A lone cysteine lies on a strand of bacterial ferrous iron transport protein A, amid a patch of nonpolar side chains bordered by charged ones. That patch is the site for a 93-residue minibinder. The structures and binding outcomes described here all come from computation rather than measurement.

Target sequence: MQERNRHQHGKRQRLQTGQEGHLSDLDRGQKAIVLDFHNDNAALRRRLLDMGITKGVEIEIKKIAPLGDPVDIRLRGYELCIRRKDMRSIDIKVVK

Starting binder: GKNFGYFEVNSGYDKETGTYYIIINKLKDEEKIEKIKKIQKKYKELFEKQLLRMFINYIERDGKDIIKIYPESKENKELAKKIINEVIEVLKQ

Folding the sequences together gives this model.
Amino acid sequence: MQERNRHQHGKRQRLQTGQEGHLSDLDRGQKAIVLDFHNDNAALRRRLLDMGITKGVEIEIKKIAPLGDPVDIRLRGYELCIRRKDMRSIDIKVVK
Amino acid sequence: GKNFGYFEVNSGYDKETGTYYIIINKLKDEEKIEKIKKIQKKYKELFEKQLLRMFINYIERDGKDIIKIYPESKENKELAKKIINEVIEVLKQ
């Protein structure tokens, strides 16, 4: 059983292997598996599915743009940019 | 969608996601693919250098080549349309 780790006051603590959280919680170089989506917005869900972001897929954080948004991620053998606000809707488990 | 011989192109704007897109089915022309990837990389670098809050993705999935452009604001929509047209011109060659 795994519990989500919440950010500490002031500065985010890095999620560790096996911990659950949001994709937006990860730092550059971390990898995670998508568990679920906690947003019922149909347009957002369609956008994520069109990007290939589905349950069970492994995502790696590659780069965070200078303004903190967008974030480059790698999945399914390709890289793409995603908005940080969309990453907040993606539940994950850290795998490395 | 438009037929360009052995591949089909669907392009447009999705109001729900705020996305300009080109979906290319069964593109096998390696030179066209490389030109489109060069366009994508050029604009990704431009957005970052000029601190424009927009982004452009090239997705290879299920036998399709998909370009998506997210203007993220009204003033960036004309640039998004320009980029879409640049890609379409490569496909017409």

Each round alters the template, meaning the best design so far. The first changes binder Thr17 to Asp, in a loop where the threonine's backbone hydrogen-bonds to target Arg47. After this substitution, the binder is predicted to bind more loosely. No reliable bound arrangement emerges, so the cause is uncertain, but a nearby arginine is evidently no guarantee that an acid will help.

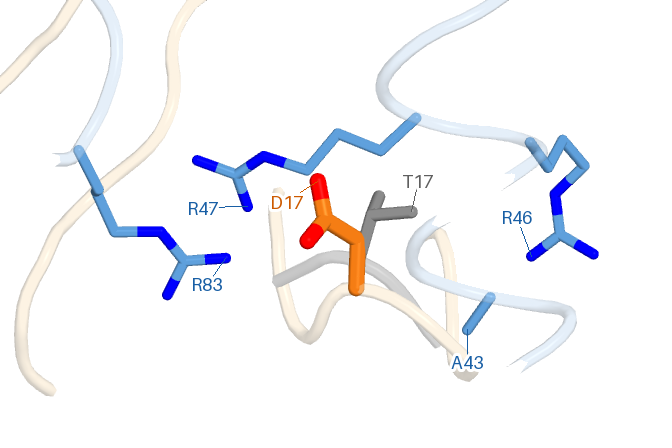
Thr17 to Asp laid onto the template's pose, with the old side chain gray, the new one orange, and target Ala43, Arg46, Arg47 and Arg83 blue. Only one of the repeated predictions is pictured each time, with dashes for its possible hydrogen bonds; the text goes by what most predictions agree on, which may be fewer bonds.

Round two changes binder Phe55 to Glu. The loop phenylalanine rests against target Pro70, Cys81 and Arg83. The predicted effect on binding is strongly negative, and the variant cannot be placed with confidence. Burying a carboxylate on this largely nonpolar patch probably costs more than Arg83 can repay.

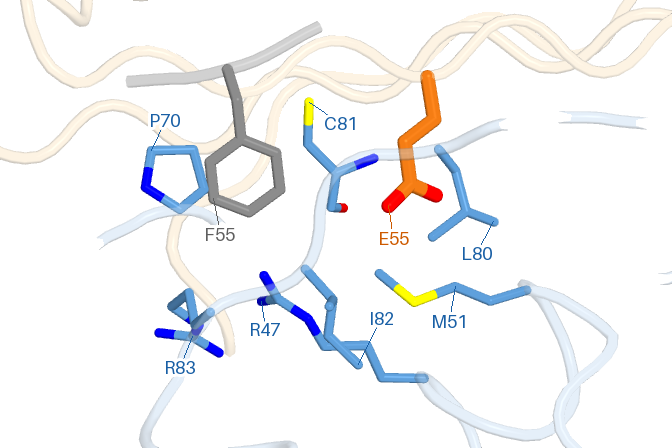
Phe55 to Glu overlaid on the template's pose, near target Pro70, Cys81 and Arg83.

Next comes binder Asn57 to Val, on the third strand. The asparagine touches target Leu80 and hydrogen-bonds to the backbone of Cys81. Set against the template, this variant is predicted to be a much weaker binder. Its placement is unresolved, but valine's side chain cannot form hydrogen bonds, which suggests that the link to Cys81 matters.

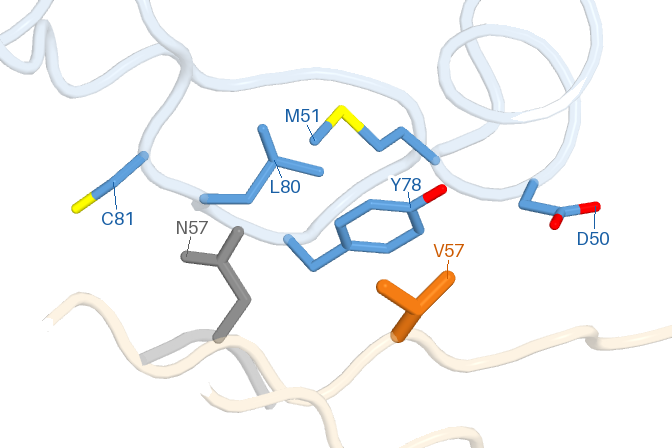
Asn57 to Val on the template's pose, with target Tyr78, Leu80 and Cys81.

Binder Lys68, on the fourth strand, forms a salt bridge with target Asp50. As a variant of the template, Lys68 to Asn is expected to bind far more weakly. It yields no dependable complex, and a short, neutral amide is presumably a poor replacement for lysine's reach and charge.

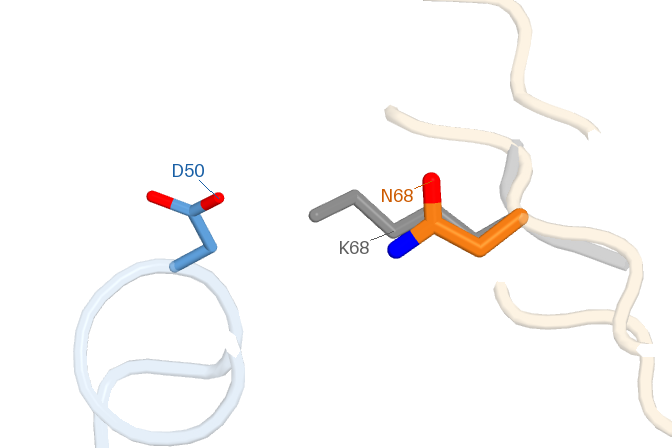
Lys68 to Asn on the template's pose, opposite target Asp50.

Round five changes binder Arg61 to Pro. This third-strand arginine hydrogen-bonds to the backbone of target Leu49, touches Gly52 and sits near the similarly charged Arg76. In the mutant, predicted binding is greatly diminished, with no trustworthy pose. Proline lacks a backbone amide hydrogen and restricts the chain, so a distorted strand may matter more than the missing arginine.

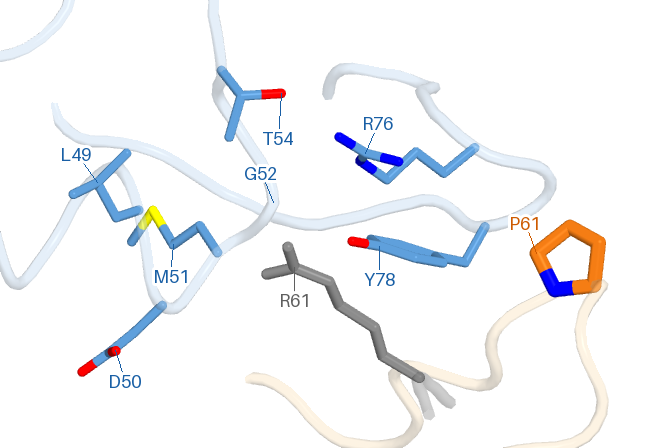
Arg61 to Pro superimposed on the template's pose, near target Leu49, Gly52 and Arg76.

Round six changes binder Glu72 to Phe, in a loop where the glutamate lies against target Arg83 and pairs with its charge. The takeaway is that predicted binding deteriorates sharply. The new contacts cannot be read reliably. Although a ring can stack on arginine, it seems unable to replace the salt bridge here.

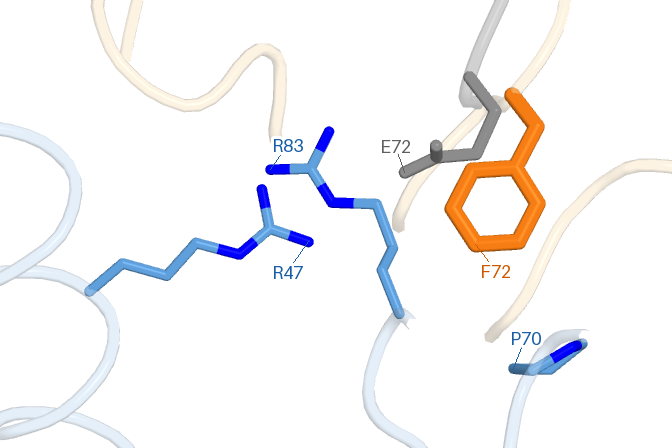
Glu72 to Phe on the template's pose, with target Arg47, Pro70 and Arg83.

Round seven combines binder Ile33 to Val with Tyr70 to Pro. Ile33, in the first helix, has no lasting target contact, while the loop tyrosine leans on target Arg47 and Met51. After both substitutions, the binder is expected to bind far more loosely, and its position is uncertain. Trading the ring for a rigid proline is the likelier cause, but this round cannot separate the two.

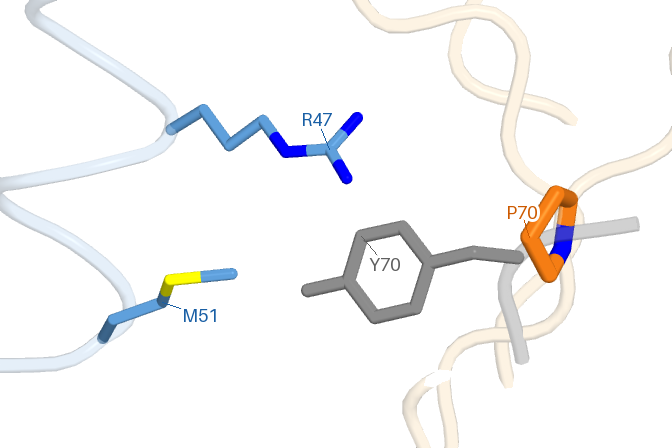
Tyr70 to Pro overlaid on the template's pose, beside target Arg47 and Met51.

Round eight changes binder Phe55 to Ile, replacing the ring that meets target Pro70, Cys81 and Arg83. The computed effect on binding is strongly negative, and no clear docking results. Nonpolar character alone appears insufficient: isoleucine branches right beside the backbone and may lack the necessary reach.

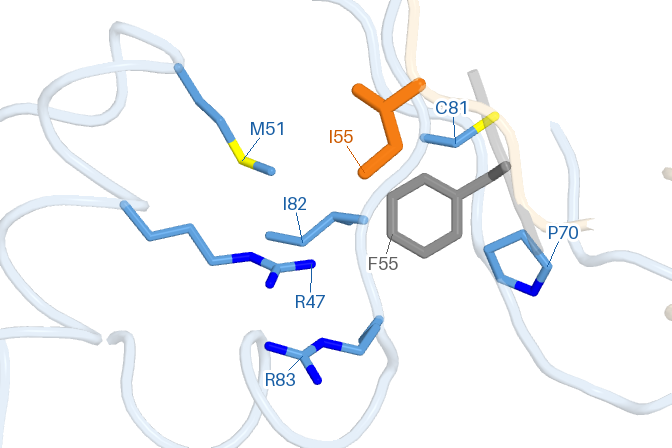
Phe55 to Ile on the template's pose, facing target Pro70, Cys81, Ile82 and Arg83.

Binder Phe55 to Val removes the same ring from the same patch. Compared with the template, this variant is modelled as a far weaker binder, without a settled pose. Valine shares isoleucine's branching and is smaller still, which supports the idea that length and shape count here.

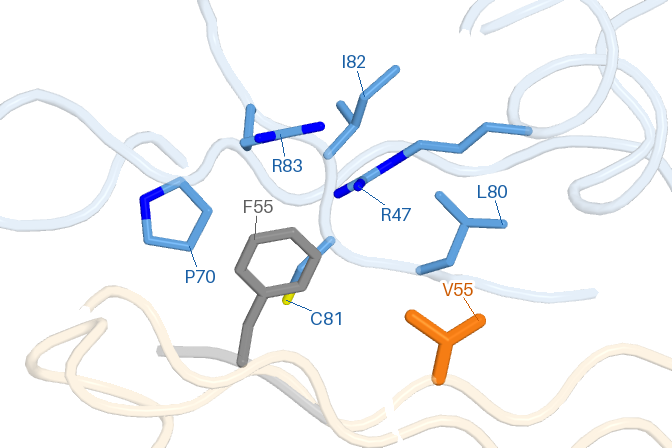
Phe55 to Val on the template's pose, near target Pro70, Cys81 and Arg83.

Round ten changes binder Tyr70 to Ile, where the ring covers target Arg47 and Met51. As a variant of the template, it is predicted to bind much more weakly. No convincing complex forms, perhaps because a compact side chain cannot span both residues. The starting design remains the template.

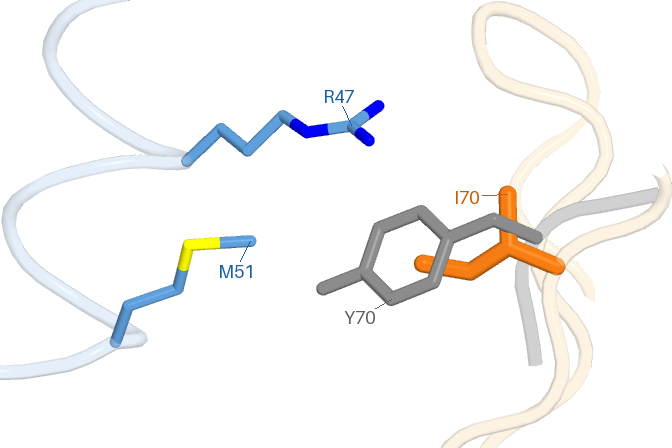
Tyr70 to Ile laid onto the template's pose, with target Arg47 and Met51.

Round eleven changes binder Asp65 to Ile, at a fourth-strand position with no steady hold on the target. In this mutant, predicted binding is greatly enhanced, and it becomes the template. Ile65 makes no lasting contact either, but the pose shifts. Binder Phe47 now meets target Pro70 and Arg83, and the backbone of binder Glu16 hydrogen-bonds to target Arg46. Meanwhile binder Asp14 loses its salt bridge to Arg46, and binder Arg61 leaves target Leu49 and Gly52.

No direct contact at position 65 explains the gain. Isoleucine suits strands much better than aspartate does, so it may steady the binder's sheet and thereby the surface presented to the target.

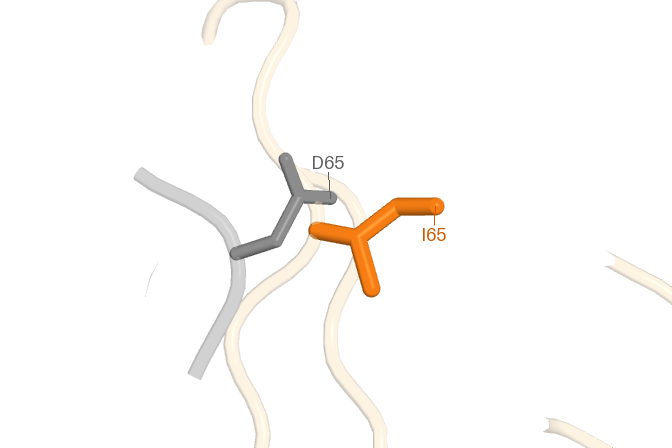
Asp65 to Ile, with no target residue close enough to be drawn.

Round twelve applies binder Phe55 to Glu to this template, where the ring contacts target Cys81, Ile82 and Arg83. The upshot is that predicted binding deteriorates severely, leaving no credible pose. The patch seems to disfavor a buried charge in either background.

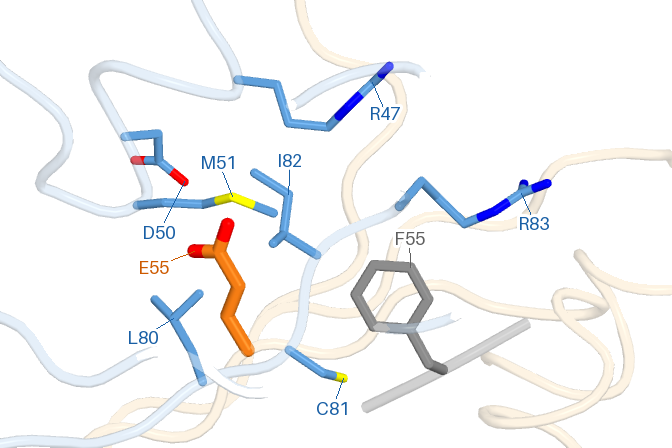
Phe55 to Glu on the template's pose, beside target Cys81, Ile82 and Arg83.

Binder Tyr70 to Ile is also repeated, with the tyrosine still resting on target Arg47 and Met51. After the substitution, the binder is predicted to bind more loosely. Ile70 keeps Arg47 but misses Met51. As the pose shifts, binder Phe47 gains target Cys81 and binder Glu16 loses its bond to target Arg46. The penalty is milder than before, but again suggests that covering Met51 is useful.

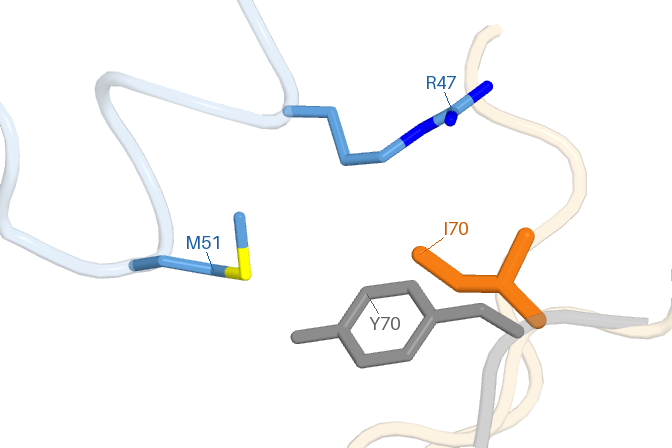
Tyr70 to Ile beside target Arg47 and Met51.

Round fourteen changes binder Phe47 to Ile. From the first helix, this ring presses against target Asp69, Pro70 and Arg83. The expected effect on binding is strongly negative, and the variant has no well-defined placement. Flat rings fit well against proline and arginine, a fit that isoleucine probably cannot reproduce.

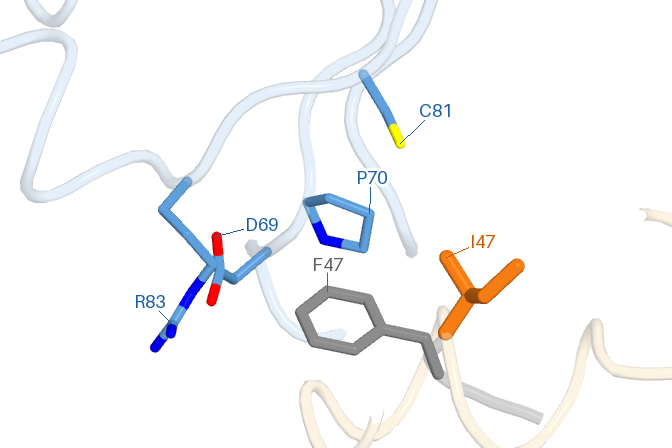
Phe47 to Ile overlaid on the template's pose, with target Asp69, Pro70 and Arg83.

Round fifteen revisits binder Asn57 to Val. The asparagine now touches target Leu80 and Cys81, still bonding to the cysteine's backbone. Set against the template, the variant is a far weaker binder in the prediction. Val57 retains only Leu80, while binder Phe55 loses target Arg83 and binder Thr17 settles against target Arg47. The missing hydrogen bond is again the plausible cause.

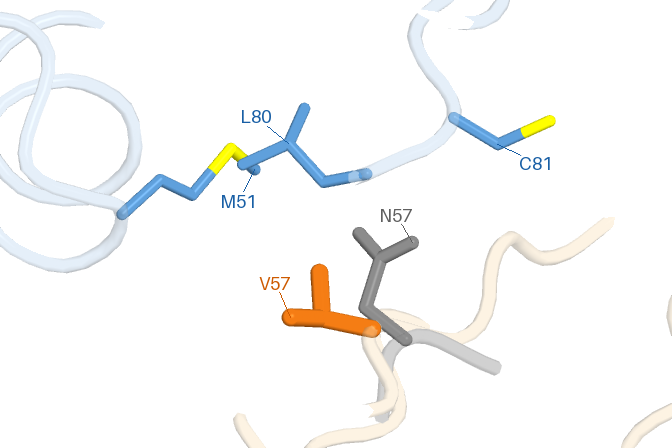
Asn57 to Val with target Met51, Leu80 and Cys81.

Binder Asn57 to Trp puts a large ring in place of that same partner of target Leu80 and Cys81. As a variant of the template, it is computed to bind much more weakly. Trp57 only grazes target Glu79, Leu80 and Cys81, and the hydrogen bond disappears, although binder Phe47 picks up Cys81. Bulk apparently cannot replace a small, well-placed amide.

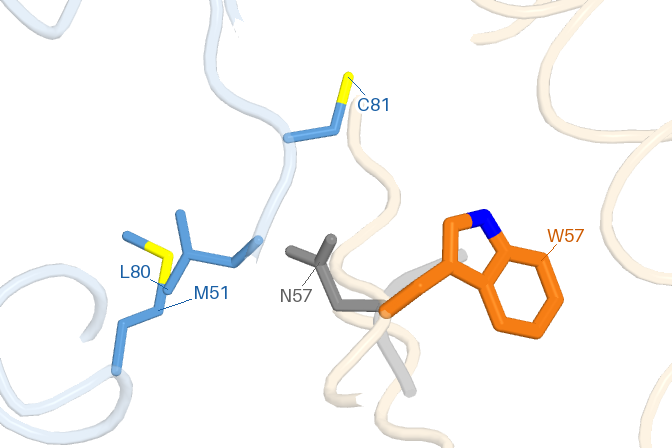
Asn57 to Trp with target Met51, Leu80 and Cys81.

Round seventeen pairs binder Glu48 to Arg with Tyr70 to Phe. Glu48, in the first helix, lies against target Ala65 and Pro70, and Tyr70 against target Arg47 and Met51. In the double mutant, predicted binding is diminished. Arg48 forms a salt bridge with target Asp72, while Phe70 keeps only Arg47.

The pose also shifts. Binder Phe47 takes over target Cys81 from binder Phe55, and binder Gln50 bonds to the backbone of target Asp69. Binder Glu16 loses its bond to target Arg46, and binder Lys44 its bridge to target Asp72. The new salt bridge may therefore merely displace an old one, though neither substitution can be blamed alone.

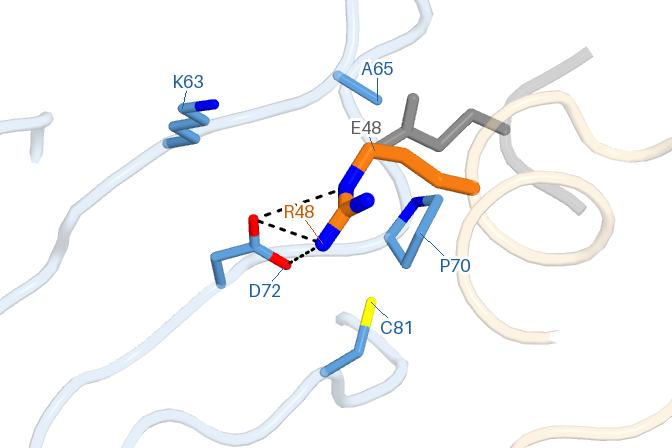
Glu48 to Arg among target Lys63, Ala65, Pro70 and Asp72.

Round eighteen changes binder Arg53 to Asn. This loop arginine pairs with target Asp69 in the starting design but has no regular partner in the template. The takeaway is that predicted binding improves, and the substitution is carried forward. The backbone of Asn53 hydrogen-bonds to target Arg83. Asparagine may favor a suitable loop shape, and removing a positive charge may ease the approach to that arginine.

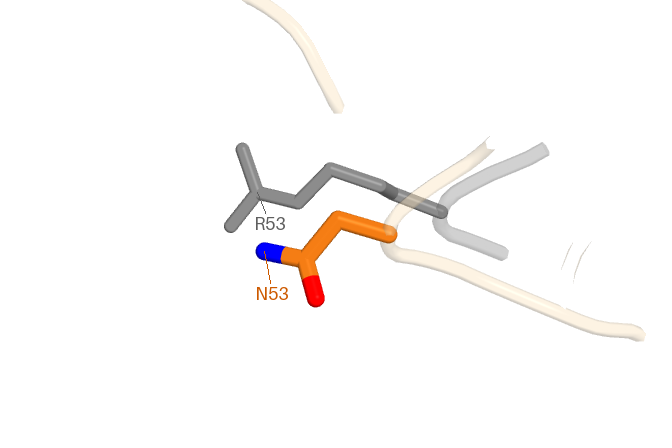
Arg53 to Asn, with no target residue near enough to appear.

Round nineteen combines binder Phe55 to Met with Arg61 to Lys. Phe55 contacts target Pro70, Cys81, Ile82 and Arg83, and Arg61 rests on target Tyr78. After these substitutions, the binder is predicted to bind tighter, and both are kept. Met55 holds Cys81, Ile82 and Arg83 but not Pro70, while Lys61 has no persistent contact.

Elsewhere, binder Asn53 adds a hydrogen bond to target Arg83, and binder Glu48 bridges to target Lys63 while nearing the like-charged Asp72. Binder Thr17 and Pro71 lose their backbone bonds to target Arg47, and binder Phe47 leaves target Asp69. Long, unbranched methionine plausibly fits where isoleucine and valine cannot, but the credit belongs to the pair of substitutions.

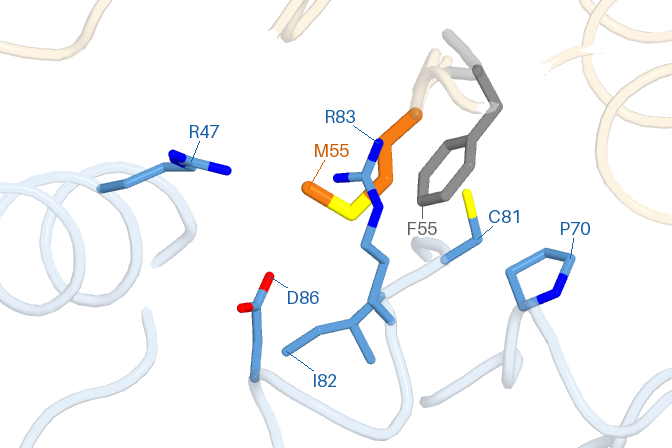
Phe55 to Met facing target Pro70, Cys81, Ile82 and Arg83.

The best design overall carries Arg53 to Asn, Phe55 to Met, Arg61 to Lys and Asp65 to Ile. It is predicted to bind far better than the start, and its interface is modelled with confidence.

Final binder: GKNFGYFEVNSGYDKETGTYYIIINKLKDEEKIEKIKKIQKKYKELFEKQLLNMMINYIEKDGKIIIKIYPESKENKELAKKIINEVIEVLKQ

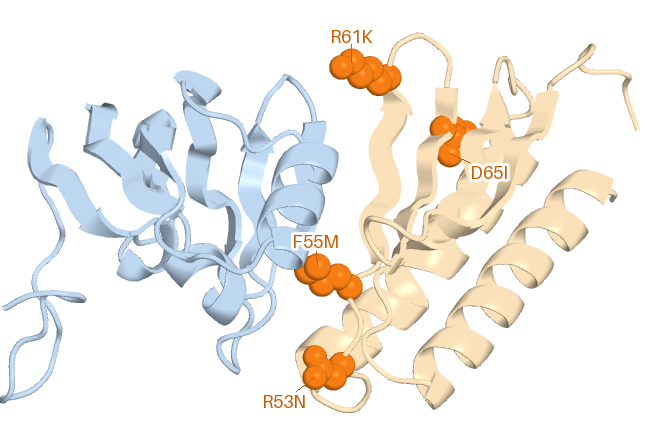
The whole final complex, with the target pale blue, the binder pale orange, and side chains that differ from the start as orange spheres.

The predictions favor a binder that grips the target strand around Cys81 with both a hydrogen bond and nonpolar packing. Binder position 57 does best with asparagine, bonded to the cysteine's backbone, and poorly with valine or tryptophan. Position 55 calls for a nonpolar side chain with reach, such as methionine or phenylalanine, rather than glutamate, isoleucine or valine. Rings support this center, with binder Phe47 on target Pro70 and Arg83, and binder Tyr70 across target Arg47 and Met51.

Around the rim, the predictions favor complementary charges: binder Lys68 opposite target Asp50, and binder Glu72 among target Arg47, Arg83 and Lys85. They also prefer asparagine to arginine at binder position 53, threonine to aspartate at 17, and no proline at 61 or, less certainly, at 70. Away from the contacts, they strongly favor isoleucine over aspartate at binder position 65, probably because it supports the sheet that holds the interface in place.